Engineer: The binder covers a mostly helical patch, with adjoining loops, near the start of the target, a ParB-like partition protein from Actinomycetes.

The target sequence is: MLSAGHARALLSLEDPEAQDRLATRIVAEGLSVRAVEEIVAMGEEGPRRTPPRGPRATSPALHKLAARLSDQFDTRVKVDMGRSKGKITVEFASIEDLERIVAVMTASETASSPG

The starting minibinder, 94 residues long, is: SLYEVRRAGRKFLRAHRVVVRNVKKAEPEKRDELKHLSKLKRRVMRAPTIYNFLEYLKNAGKIVKDSKSKDVKRSFKVLHREFLAFFDAVMANQ

A model of the two together, with the target as the first chain:
């Protein structure tokens, strides 16, 4: 569902291909306005003529960090740095997997969210 | 207010006409694309829905995207600004 907030974020993009890709993604994934604003701020829907080669890293340090987190969480982790913010993406296969990952993140937390 | 919507609409229409003029001068082969854009402009003015705003900007961007004309590019920046202001005025008054 496309709201005025979604539209405003899309209209801030001058590139019609970026607009189209993000609009399709909003509908397909049910993205919130806040999520769309984050995507725009990171520049993930900027001009793109070539297939992605993988996560966008701005330095070798970010790549090494992603690898360390992947080992620690025992799952795929991507670290992306945009123009105004960064993003860490952690994949999980189930709620139990997510709870395990959250426990690792907090280290000292014993409580988990009820499903 | 209706005054703010009307004022923003006039600025958008003026900016639209400047872009059309500049594209006609620099890229006369885009006549059919400009006709379509003017149809979309009329649609926005008659029914300023989210969909009609999005369709207009997408098509304006396509027309301007590969232009080598500084006048086209500069006038599109103005159009984009006035278009967003018009969208904001419309949404604030619904």
């Amino acid at each position: 569902m496309l709201s005025a907030g979604h539209a405003r974020a899309l209209l801030s993009l001058e590139d019609p291909e970026a607009q189209d890709r993000l609009a399709t993604r909003i509908v397909a994934e049910g993205l919130s306005v806040r999520a769309v604003e984050e995507i725009v701020a990171m520049g993930e829907e900027g001009p793109r003529r070539t297939p992605p080669r993988g996560p966008r890293a701005t330095s070798p340090a970010l790549h090494k960090l992603a690898a360390r987190l992947s080992d620690q969480f025992d799952t795929r982790v991507k670290v992306d740095m945009g123009r105004s913010k960064g993003k860490i993406t952690v994949e999980f296969a189930s709620i139990e997997d997510l709870e395990r990952i959250v426990a690792v993140m907090t280290a000292s937390e014993t409580a988990s969210s009820p499903g | 207010s209706l005054y703010e919507v009307r004022r923003a609409g006039r600025k958008f229409l003026r900016a639209h006409r400047v872009v059309v003029r500049n594209v006609k001068k620099a890229e006369p082969e885009k006549r059919d694309e400009l006709k379509h854009l003017s149809k979309l402009k009329r649609r926005v003015m008659r029914a300023p829905t989210i969909y009609n705003f999005l369709e207009y900007l997408k098509n304006a961007g396509k027309i301007v995207k590969d232009s080598k004309s500084k006048d086209v590019k500069r006038s599109f920046k103005v159009l984009h600004r006035e278009f967003l202001a018009f969208f904001d005025a419309v949404m604030a008054n619904q």

How do they meet?

Analyst: Binder helices 3 and 4 lay hydrophobic side chains over target A4, A7, L10 and L11, while charged side chains pair with target R8, E14, D15, E17 and D20. These structures and all effects on binding are a prediction model's presumably reasonable guesses, not measurements.

Engineer: Each trial alters the parent, meaning the best design so far. Does L2M/K24L reduce the binder's hold on the target?

Analyst: No, the predicted hold becomes firmer, and both substitutions carry forward. Both positions lie in binder helix 1 and make no lasting target contact before or after, so the contacts don't explain the gain.

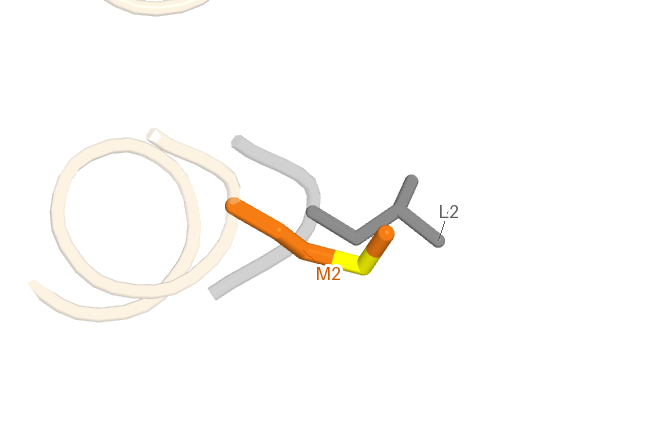
Binder L2M has no target residue near enough to draw; close-ups show old side chains in gray, new ones in orange and target residues in blue. Here and below, any dashes link polar atoms that lie close in one sampled model; the text counts only contacts that most of the models share.

Engineer: Is it correct that F76Y/H80D outperforms the parent?

Analyst: No, it is predicted to underperform badly and is dropped. In the parent's helix 4, F76 and H80 rest against target E14, and H80 also touches target S12 and hydrogen-bonds to the backbone of target L11. The variant cannot be placed reliably. Aspartate may lose that bond and repel target E14, though the tyrosine could contribute too.

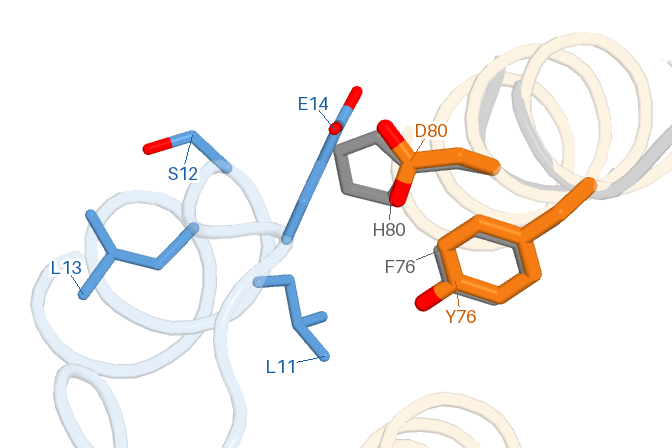
F76Y/H80D is laid onto the parent's pose beside target L11, S12, L13 and E14.

Engineer: Tell me what K77Y/L84I does to affinity.

Analyst: It sharply lowers predicted affinity, so the parent stays. On helix 4, binder K77 forms a salt bridge with target E14, and binder L84 lies against target L11 and S12. No dependable arrangement emerges for the variant. Tyrosine removes the charge and isoleucine branches closer to the backbone; either might matter.

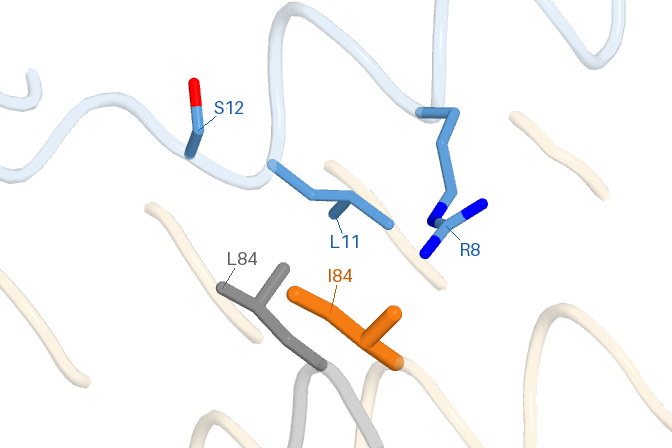
L84I is shown with target R8, L11 and S12.

Engineer: Does K62V/K65N weaken the hold?

Analyst: Yes, the modelled hold is far weaker, and the pair is discarded. In binder helix 3, V62 still meets target P16, as the lysine does. Binder N65, however, trades a salt bridge with target E17 for a graze of P16, and binder K58 loses its packing against target D20. This acidic stretch seems to favor positive partners.

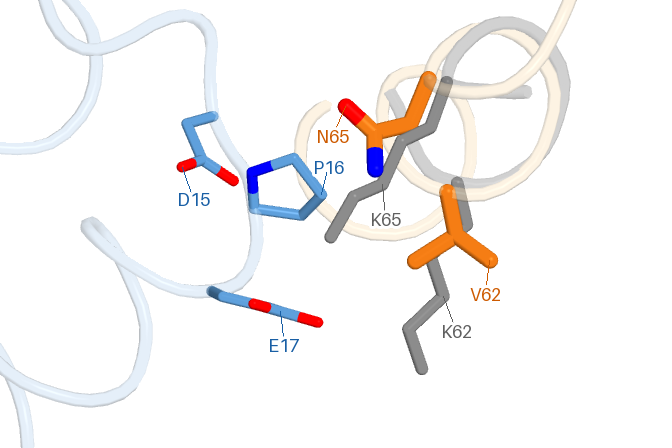
K62V/K65N is shown with target D15, P16 and E17.

Engineer: Does the V19F variant outperform the parent?

Analyst: No, predicted binding is on par, and the parent stays. Neither side chain at this helix 1 position steadily touches the target. Binder K58 and H80 lose packing against target D20 and E14, respectively, at no evident cost.

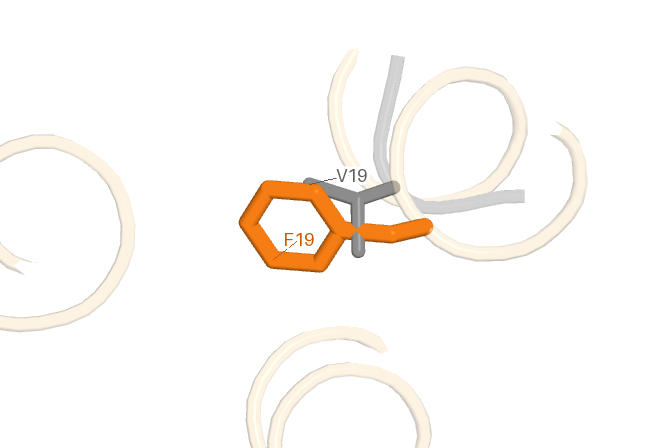
V19F is shown with no target residue in drawing range.

Engineer: What does V20A/L57N do to affinity?

Analyst: It raises computed affinity, and both substitutions are kept. Binder position 20, in helix 1, has no lasting target contact either way. In helix 3, binder L57 simply rests on target L11. N57 keeps that contact and adds hydrogen bonds to target Q19 and the backbone of target L11 and L13. The backbone of binder L54 also bonds to target Q19, while binder K58 shifts its packing from target D20 to P16.

Asparagine's amide can donate and accept hydrogen bonds, so it plausibly satisfies polar groups that leucine cannot, although V20A may share the credit.

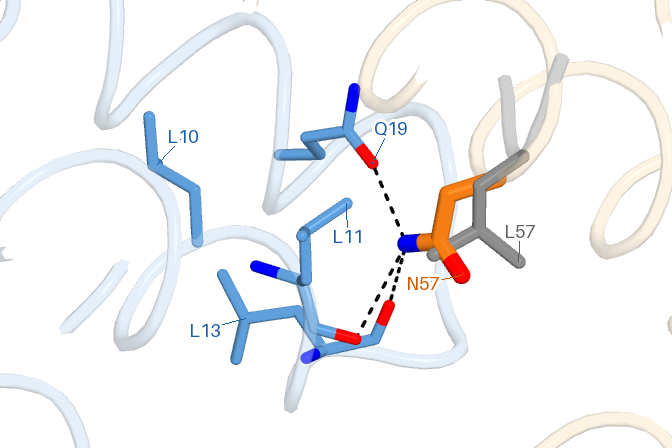
L57N is shown with target L10, L11, L13 and Q19.

Engineer: Does L84V/F87M loosen the binder's hold?

Analyst: Yes, the predicted hold drops steeply, and neither is kept. In the parent's helix 4, L84 and F87 cover target R8 and L11, with F87 also reaching target A7. The variant's placement is uncertain. A shorter valine and a flexible methionine may fill this space less snugly.

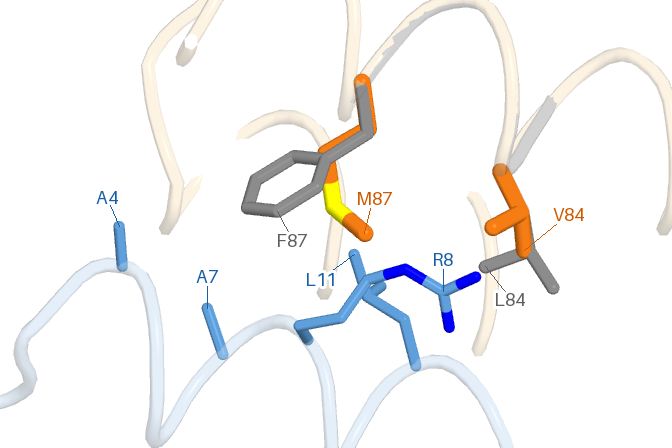
L84V/F87M is overlaid on the parent's pose with target A4, A7, R8 and L11.

Engineer: Is it fair to say N22D binds better than the parent?

Analyst: No, it is expected to bind about equally and is not adopted. Neither residue at this helix 1 site engages the target, which may be why the added charge matters little.

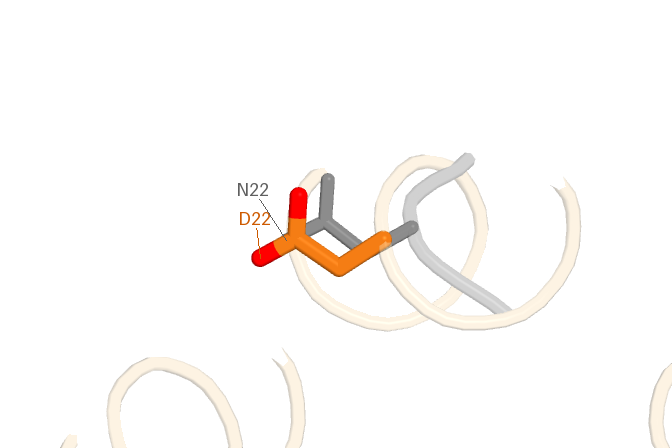
N22D is shown with no target residue close enough to include.

Engineer: Tell me how F76E/M91E affects affinity.

Analyst: It lowers predicted affinity, so the parent stands. In binder helix 4, E91 touches target A4 just as methionine does. Binder E76, though, replaces a ring lying against target E14 with a nearby like charge, and binder K77 loses its salt bridge to that glutamate. Repulsion is a likely contributor, despite new packing between binder L54 and target Q19.

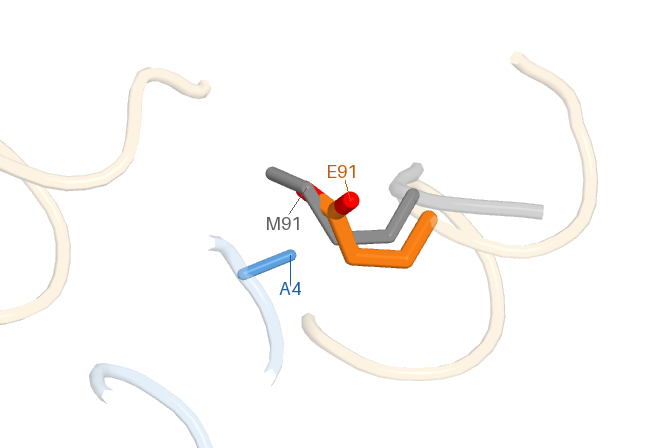
M91E is shown with target A4.

Engineer: Does F76E/D88E reduce the hold?

Analyst: Yes, the computed hold is greatly reduced, and the variant is dropped. In helix 4, binder E88 preserves aspartate's packing and salt bridge with target R8. Binder position 76 leaves target E14 to pair with target R49. Although binder I50 and K58 gain contacts, binder F53 loses target L11, and binder N57 loses its bonds to the target backbone. This suggests a shifted fit that a new salt bridge cannot offset.

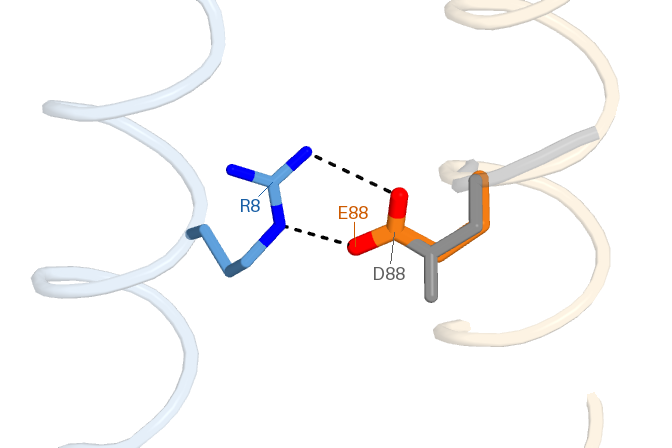
D88E is shown with target R8.

Engineer: Is it correct that F53I/F87I beats the parent?

Analyst: No, predicted binding is far worse, and the parent remains. Binder F53 in helix 3 and F87 in helix 4 both press on target L11, and F87 also covers target A7 and R8. With isoleucines there, no trustworthy pose appears, perhaps because they lack the rings' reach and breadth.

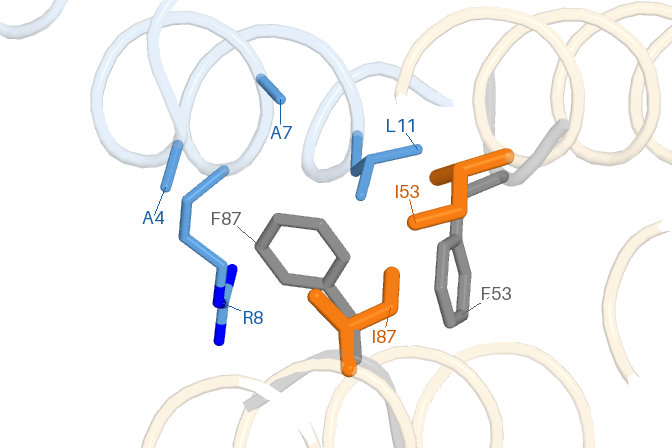
F53I/F87I is laid onto the parent's pose near target A4, A7, R8 and L11.

Engineer: What happens to affinity with F53H/K62Y?

Analyst: Modelled affinity falls, so neither helix 3 substitution is retained. Binder Y62 keeps lysine's contact with target P16 and adds target E17, but H53 only brushes target L11, where phenylalanine packs. Binder F76 and K77 also lose their contacts with target E14. The smaller, more polar histidine may be a poorer partner for leucine.

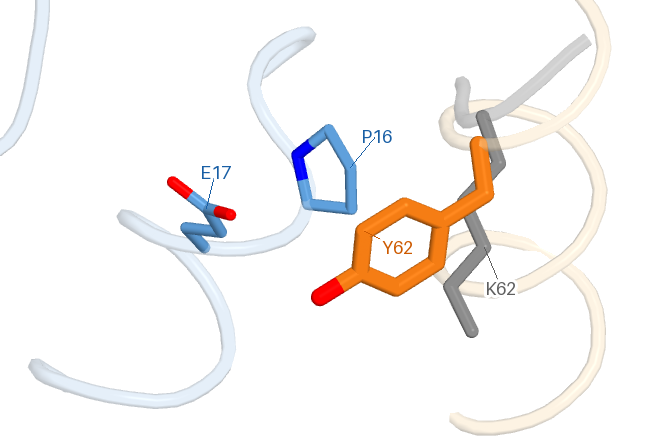
K62Y is shown with target P16 and E17.

Engineer: Does A60L weaken the hold?

Analyst: No, the predicted hold is firmer, and this becomes the parent. Neither alanine nor leucine at this helix 3 position makes a persistent target contact. Leucine might steady the binder's own fold, but the contacts offer no explanation.

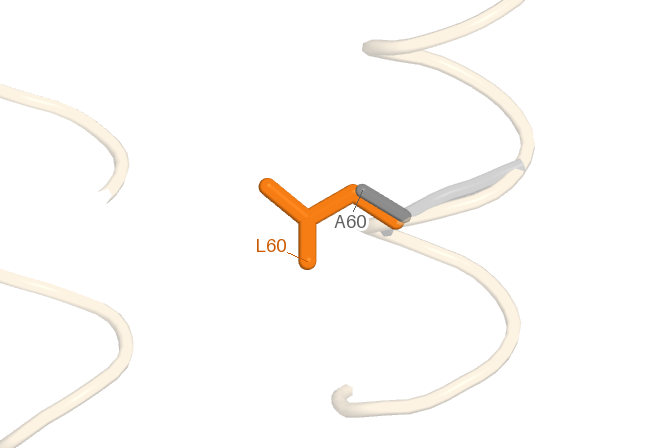
A60L is shown with no target residue near enough to draw.

Engineer: Does R14K/N57F outperform the parent?

Analyst: No, it underperforms in the prediction and is set aside. Binder position 14, in helix 1, stays off the interface. Binder F57 still touches target L11 but cannot make asparagine's hydrogen bonds. Binder L54 gains target A7 yet loses its bond to target Q19, and binder F53 and K58 lose target L11 and P16, respectively. Bulk seems a poor replacement for polar bonding here.

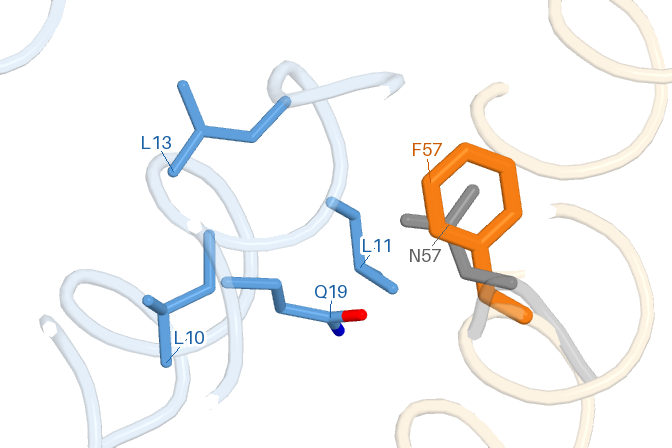
N57F is shown with target L10, L11, L13 and Q19.

Engineer: Tell me what N57L/K58R does to affinity.

Analyst: It greatly lowers expected affinity, and the parent stays. In helix 3, binder L57 keeps contact with target L11, but the hydrogen bonds from binder positions 57 and 54 vanish. Binder R58 retains the salt bridge to target D20 while losing target P16. The missing bonds probably matter, though arginine may add to the cost.

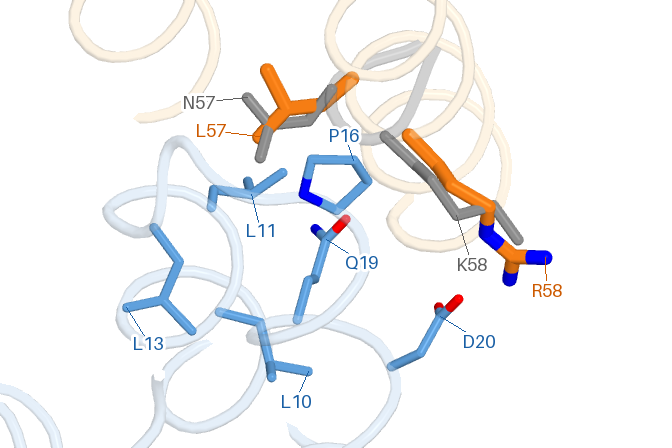
N57L/K58R is shown with target L10, L11, L13, P16, Q19 and D20.

Engineer: Does N57L/G61N reduce the hold?

Analyst: Yes, the predicted hold is far weaker, and the pair is rejected. Leucine cannot supply the hydrogen bonds of binder N57. One turn along helix 3, the parent's G61 just grazes target E14 and P16, so a side chain there might crowd the target. With no reliable pose for the variant, that remains conjecture.

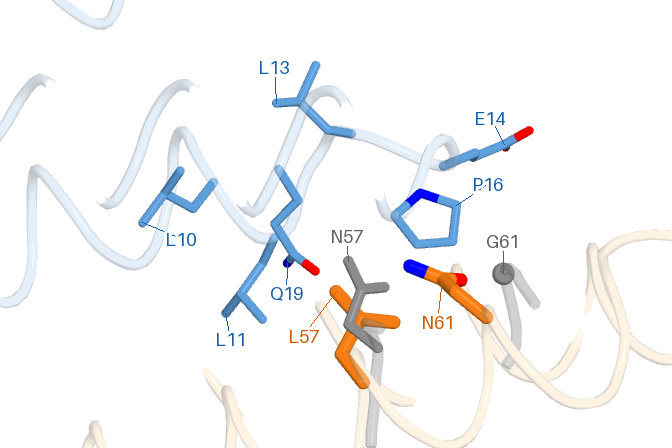
N57L/G61N is shown with target L10, L11, L13, E14, P16 and Q19.

Engineer: Which design comes out best overall?

Analyst: The one carrying L2M/V20A/K24L/L57N/A60L. It is predicted to bind far better than the start, with a confidently modelled interface.

Its sequence is: SMYEVRRAGRKFLRAHRVVARNVLKAEPEKRDELKHLSKLKRRVMRAPTIYNFLEYNKNLGKIVKDSKSKDVKRSFKVLHREFLAFFDAVMANQ

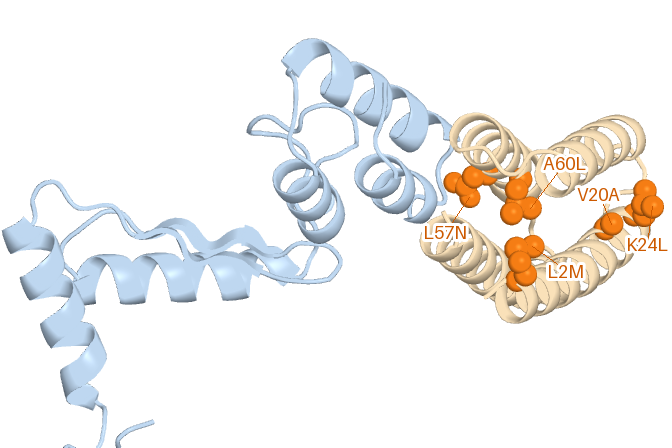
The final complex shows the target in pale blue and the binder in pale orange, with side chains that differ from the start as orange spheres.

Engineer: What does this target want from a binder?

Analyst: The predictions favor a hydrophobic cradle around target L11, built from binder F53, L54, F83, L84 and F87, with binder I50 and M91 covering target A4. Within it, they favor side chains that hydrogen-bond to the target backbone: binder H80, and N57, which also reaches target Q19. At the rim, binder K58 and K65 meet target acids, binder D88 pairs with target R8, and binder F76 and K62 lie against target E14 and P16, respectively.

They disfavor acids near target E14, loss of the rim lysines, smaller side chains in the cradle, purely hydrophobic residues at binder position 57 and possibly bulk at 61. These lessons come from paired substitutions, so each position's individual share remains an inference.